Our target was the putative lipoprotein NlpE, involved in copper resistance, from Gammaproteobacteria.

Target sequence: MKAISRNTLVAAGLLLLTACASDPNPDTNFIRVTERFGGTLPCNDCQGIHTDLILKRSASTGAPAGFYLHETRIDAPGGERVNTSWGQWSHSDGKGSRQQDLYVLHPEVGEQRLYQSDADGKLQPLDARGNPVNNAEGDPVLLNRIASELAAATP

Starting binder: NEIEIIIKIIKHIIEIIRILKRLIMLYEILYEYKNNEEDKEFYKYIKKEIKETKKDLSLKIKLYLELVQ

Folding the sequences together gives this model.
């Protein structure tokens, strides 16, 4: 307890790395289904934000199993800027008369992102207060579902 | 002191784990889009992201080894 040798610290570090790499829930780690959405969102200091959102679900349970978000600011000062975000996400069904499918991204780094699903399966981005994000003309901005074509076969 | 050193080590390990999780996600995406003719540009930037993430991982591992050396 008093003195920790260098060899003990190295061994502990290696064991922790191995344990963490092998500790994910088996149902979520092996087979996942991908949903992809894309579009261009409004930008105050650029021409737009080209957005690619990947949502993953467990194939066996349908539960959220990670996300990847890629944003490119078009014609921003200093050129195009790429921001990527990744982590876990959650899906919250609202109770009531509306189909209020709320999608919340919980990135490993950065702020939460909110979306709601519309009747056509598109995602409408929401601000931090839950209000729809609209373009400069006041029209709704939607991320369209992008079909994923896997090699040769559908499972 | 020893507690302070242990905290630094844990922070480095957490960073490495975070990078590994991202890398796993990127490889899963790369595999799913390997033969997607309509999304060659998306495939290319996923490959670029993987290269950048591997460089970051290598650097973080090097810093960890220097810390525990």
């Amino acid at each position: 307890m008093k003195a920790i040798s260098r060899n003990t610290l190295v061994a502990a570090g290696l064991l922790l790395l191995t344990a963490c790499a092998s500790d994910p829930n088996p149902d979520t780690n092996f087979i996942r289904v991908t949903e992809r959405f894309g579009g261009t969102l409004p930008c105050n200091d650029c021409q737009g934000i080209h957005t690619d959102l990947i949502l993953k679900r467990s194939a066996s349970t349908g539960a959220p199993a990670g996300f990847y978000l890629h944003e490119t600011r078009i014609d921003a000062p200093g050129g195009e800027r790429v921001n990527t975000s990744w982590g876990q996400w959650s899906h919250s069904d609202g109770k009531g008369s509306r189909q209020q499918d709320l999608y919340v991204l919980h990135p490993e780094v950065g702020e939460q992102r909110l979306y709601q699903s519309d009747a056509d399966g598109k995602l409408q981005p929401l601000d931090a207060r839950g209000n729809p994000v609209n373009n400069a003309e006041g029209d709704p901005v939607l991320l369209n579902r992008i079909a994923s074509e896997l090699a040769a076969a559908t499972p | 002191n020893e507690i302070e050193i242990i905290i630094k080590i844990i922070k480095h390990i957490i960073e490495i784990i975070r990078i590994l999780k991202r890398l796993i996600m990127l490889y899963e995406i790369l595999y799913e889009y390997k033969n997607n003719e309509e999304d060659k540009e998306f495939y290319k930037y996923i490959k670029k992201e993987i290269k950048e993430t591997k460089k970051d991982l290598s650097l973080k591992i090097k810093l960890y080894l220097e810390l525990v050396q």

Every structure and binding effect here was predicted by computation, and none is an experimental finding.

## I29Y

This variant was predicted to bind far more loosely than the starting binder, our template. The binder's I29, in its first helix, had packed against target I54 and Y68. With tyrosine, no reliable pose emerged, perhaps because the ring was too bulky.

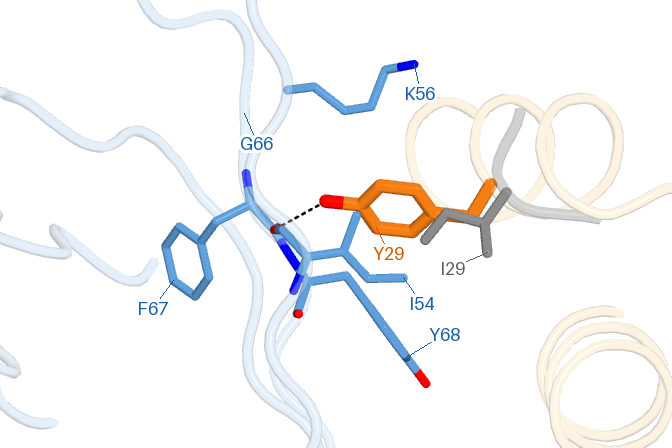
I29Y near target I54, K56 and Y68, with the old side chain gray, the new one orange and target residues blue. In every panel, a dashed line is a polar contact in that particular model; only those that persist from model to model count as bonds in the text.

## R18K+E32K+Y45H

These mutations left predicted affinity about where it was. Binder K18 formed a salt bridge with target E108, K32 traded target T34, K56 and L150 for a bridge to E149, and H45 kept target H70 but lost D52. The pose shifted, and gains may have offset losses.

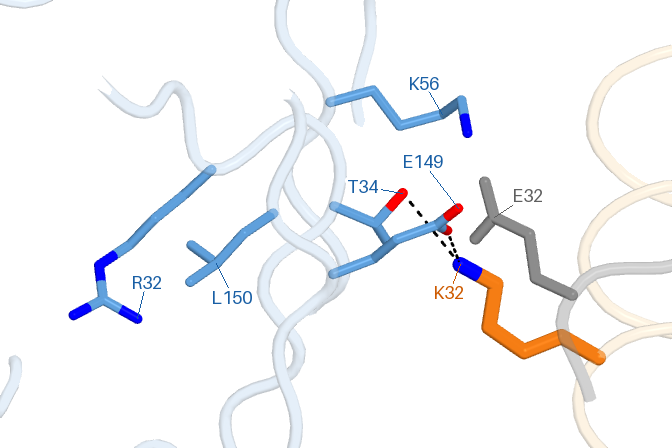
E32K with target T34, K56, E149 and L150.

## R18Q+M25I+Y45I

Let's talk about R18Q+M25I+Y45I, which hurt predicted binding. In the template, R18 lay against target W86 and E108, M25 against K56, G66 and F67, and Y45 against D52 and H70. The variant had no dependable pose, and no single mutation could be blamed.

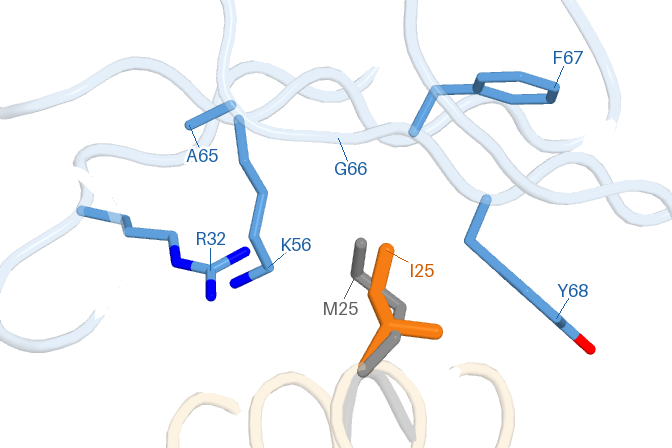
M25I, laid onto the earlier design's pose, near target K56, G66 and F67.

## M25Y

M25Y brought a steep decline in computed affinity, and the binder could not be placed with confidence. Flexible methionine had rested on target K56, G66 and F67, where a rigid ring probably fitted poorly.

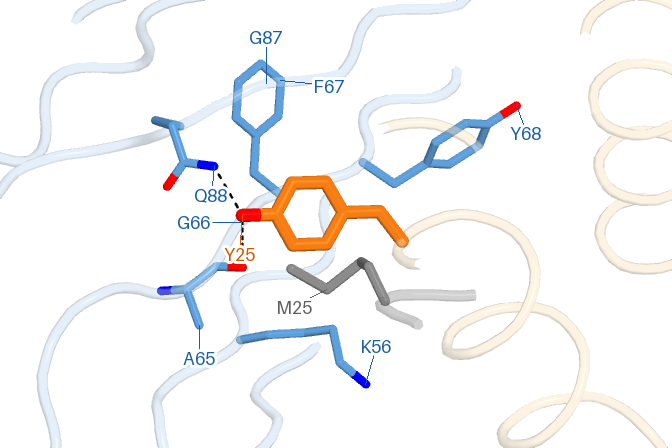
M25Y beside target K56, G66 and F67.

## R22F

This variant was predicted to bind far more tightly and became the template. Binder R22 had hydrogen-bonded to target T84 and leaned on W86. Phenylalanine gave up that bond but packed against both W86 and Y68, and aromatic packing plausibly drove the gain. Binder I19 also reached target W86, while E49 settled against Y68 and T84.

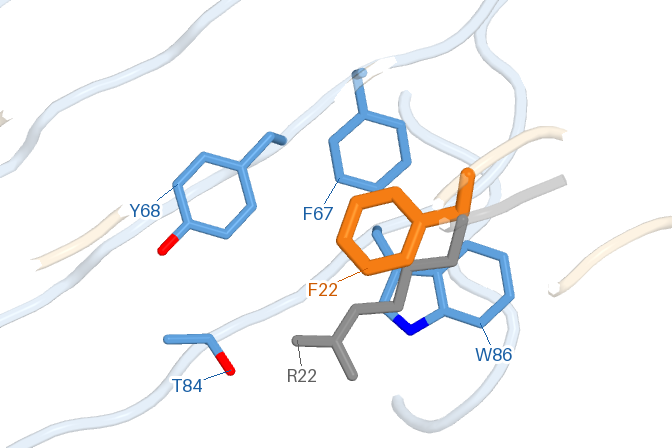
R22F with target Y68, T84 and W86.

## I13E+R18S+F22K

Together, these sharply weakened predicted affinity and moved the pose. Binder S18 hydrogen-bonded to target W86, and K22 touched W86 and bonded to T84. But where I13 had packed on target L16, glutamate found no steady partner. A charge facing that hydrophobic helix may have been costly, although it was not tested alone.

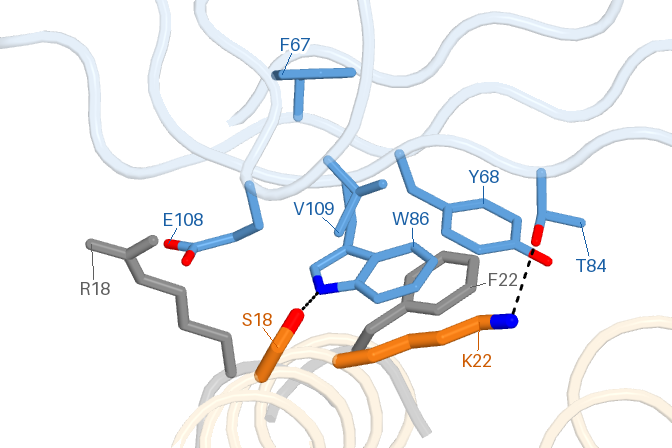
R18S and F22K near target T84, W86 and E108.

## R18S+F22K+E49D

This trio helped predicted binding and became the template. Binder S18 replaced arginine's salt bridge to target E108 with hydrogen bonds to W86, and binder K21 took over the bridge. K22 left target Y68 but bonded to T84 and stayed on W86. In the second helix, the shorter D49 let go of T84 and kept its bond to Y68.

No single mutation earned the credit. Still, the previous variant shared R18S+F22K, so the contrast pointed to keeping I13, adding D49, or both.

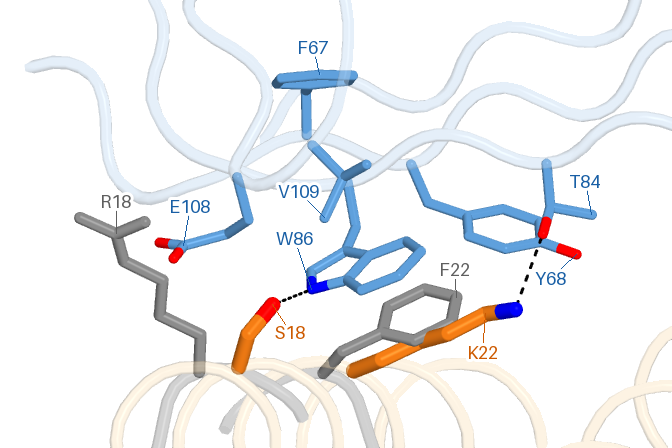
R18S and F22K with target Y68, T84, W86 and E108.

## K34I

Here computed affinity declined from the template. Neither side chain at this binder loop position touched the target steadily, so the effect was probably indirect. Binder E28 lost its bridge to target K56, and binder E38 came close to the like-charged target E149.

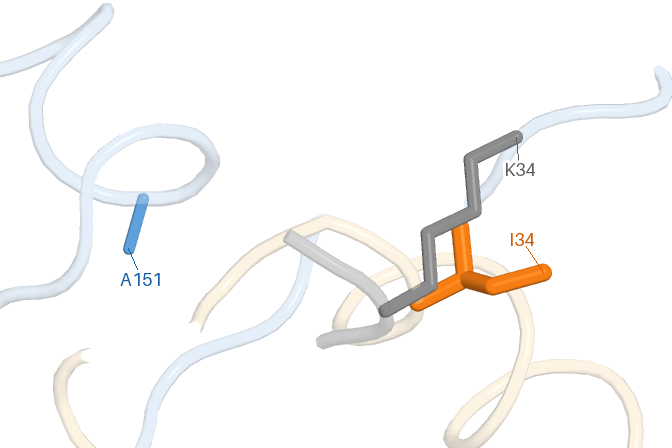
K34I near target A151.

## K22E

K22E was predicted to bind more loosely. Like lysine, glutamate bonded to target T84 and packed on W86, so its own contacts did not explain the loss. Negative charge may have been less welcome in the region of target E108.

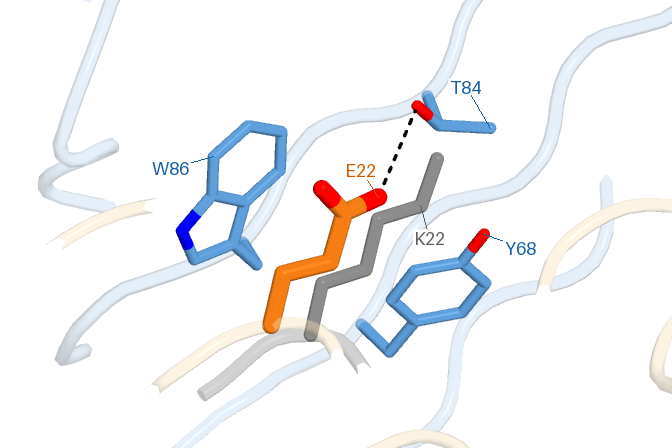
K22E with target Y68, T84 and W86.

## L26Y

This mutation greatly weakened modelled affinity. Both side chains packed on target Y68, but with tyrosine, binder S18 lost its hold on target W86 and E108. The larger ring may have pushed that part of the first helix away.

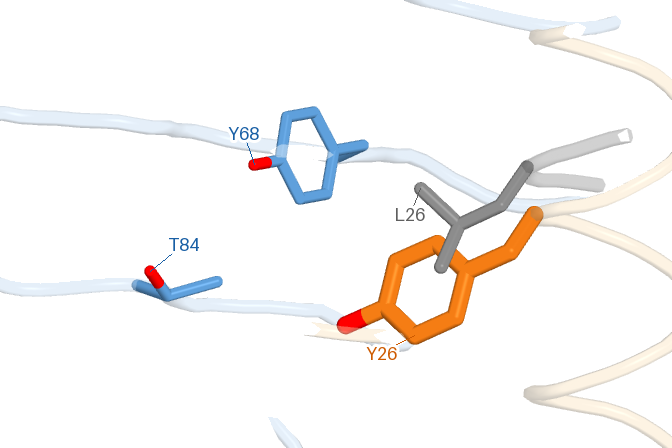
L26Y beside target Y68 and T84.

## Y45I

Let's turn to Y45I, which helped predicted binding and was carried into the template. In the second helix, tyrosine had bonded to target D52 and packed on D52 and H70, whereas isoleucine kept only H70. The contacts offered no clear reason for the gain, but that hydrogen bond appeared dispensable. The earlier loss with R18Q+M25I+Y45I thus more likely came from the other mutations, although the template differed.

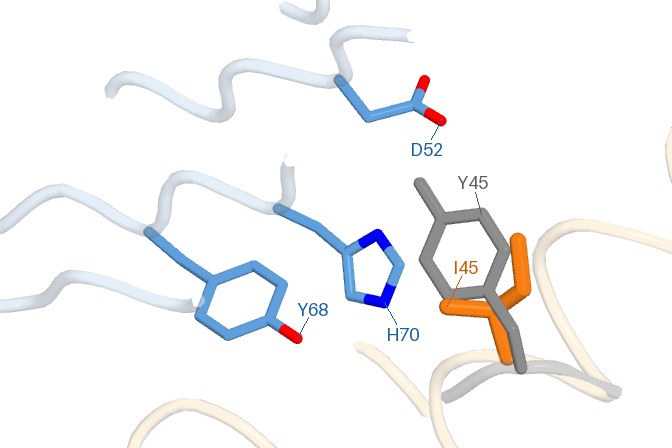
Y45I with target D52, Y68 and H70.

## L26I+E32R+Y64R

These produced a large decline in computed affinity, with a shifted pose. Binder I26 stayed on target Y68. R32 on the binder kept target T34 but exchanged the bridge to K56 for one to E149, and R64 lost tyrosine's bond to the target L9 backbone. Binder I13 and I17 also left the target's helix, and the blame could not be apportioned.

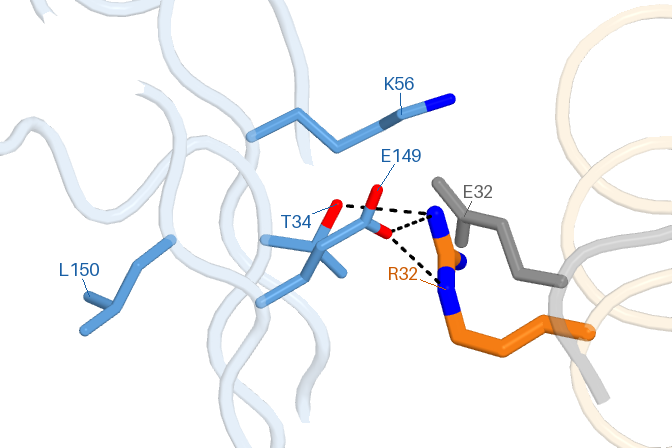
E32R among target T34, K56, E149 and L150.

## I13E+K22R+M25I

This variant was expected to bind much more loosely. Binder R22 preserved lysine's contacts with target T84 and W86. However, E13 only grazed the target helix where isoleucine had packed on G13 and L16, and I25 lost methionine's seat on target K56, G66 and F67. Those hydrophobic losses were the likelier causes.

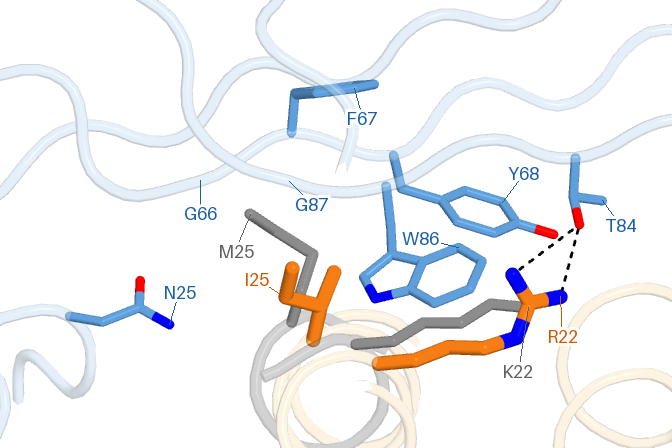
M25I and K22R near target G66, F67, T84 and W86.

## S18N+E32M+Y33W

This combination greatly reduced predicted affinity and displaced the binder. N18 touched target W86 without serine's hydrogen bonds, while W33 stayed on target R36 as tyrosine had. Uncharged M32 packed on target T34 but lost glutamate's bond to it and the bridge to K56. The missing polar contacts may have mattered together.

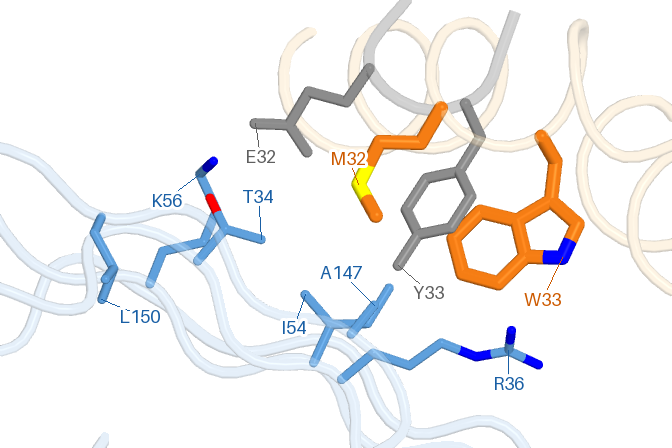
E32M and Y33W with target T34, R36 and K56.

## I16Q

Next, I16Q made no real difference to predicted binding. Glutamine packed on target L17 as isoleucine had, suggesting that this first-helix position did not need a strongly hydrophobic side chain.

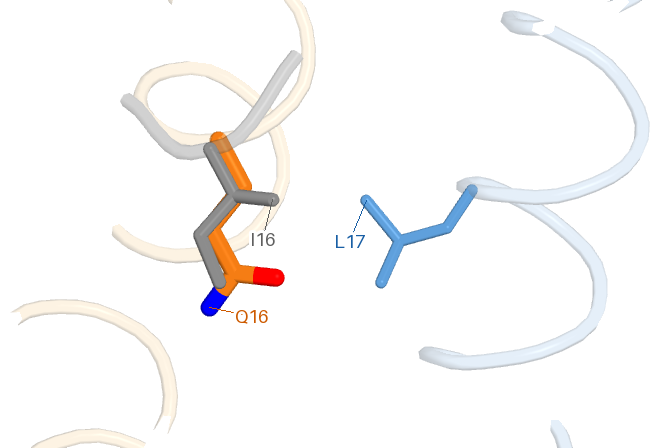
I16Q beside target L17.

## D39Y

Computed affinity fell with D39Y. In the binder's loop, aspartate had formed a salt bridge with target R36. Tyrosine instead packed on target I146, A147 and E149 and bonded to the A147 backbone, which apparently did not repay the lost charge pairing.

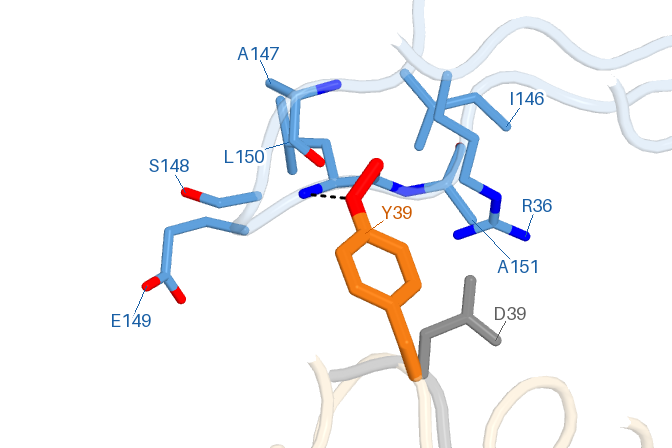
D39Y with target R36, I146, A147 and E149.

## I16W

This variant was predicted to bind on a par with the template. Tryptophan also rested on target L17, so the position seemed to tolerate bulk as well as polarity.

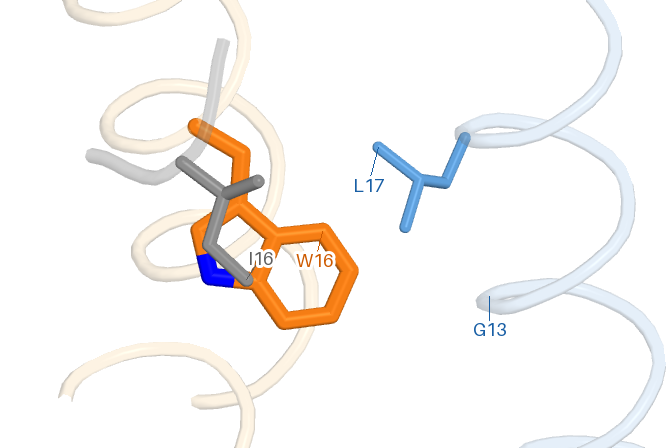
I16W near target G13 and L17.

## What the predictions favored

The best design carried R18S+R22K+Y45I+E49D relative to the start. It had a confidently modelled interface and was predicted to bind far more tightly than the starting binder.

Final binder: NEIEIIIKIIKHIIEIISILKKLIMLYEILYEYKNNEEDKEFYKIIKKDIKETKKDLSLKIKLYLELVQ

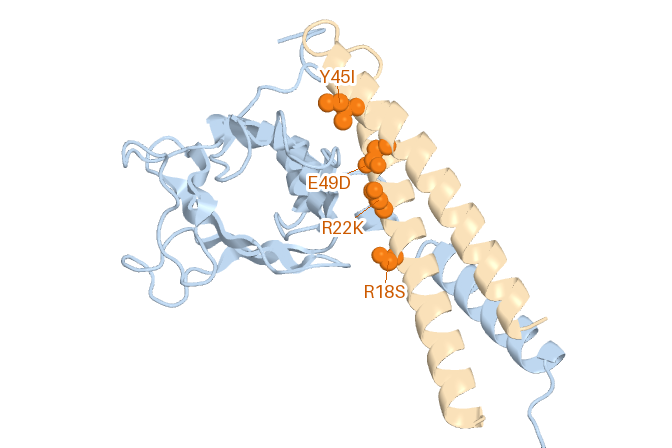
The final complex, with the target pale blue, the binder pale orange and side chains that differ from the start as orange spheres.

At the center, the predictions favored nonaromatic hydrophobic side chains, with binder M25, L26 and I29 against the target strands bearing I54, K56, F67 and Y68. Tyrosine at any of these positions was heavily penalized. Binder I13 appeared to anchor the target's hydrophobic helix, since both variants with glutamate there fared far worse, whereas position 16 was permissive.

Near target W86, phenylalanine at binder position 22 beat arginine, and lysine did well in combination with S18 and D49, while glutamate was disfavored. Facing target H70, isoleucine at binder position 45 was preferred to tyrosine.

Around this core, the favored designs paired charges: binder K21 with target E108, binder E28 with target R32 and K56, binder E32 with target K56, and binder D39 with target R36. The predictions argued for keeping those pairs and the loop's K34, and against trading a salt bridge for bulk simply because the new side chain touched more of the target.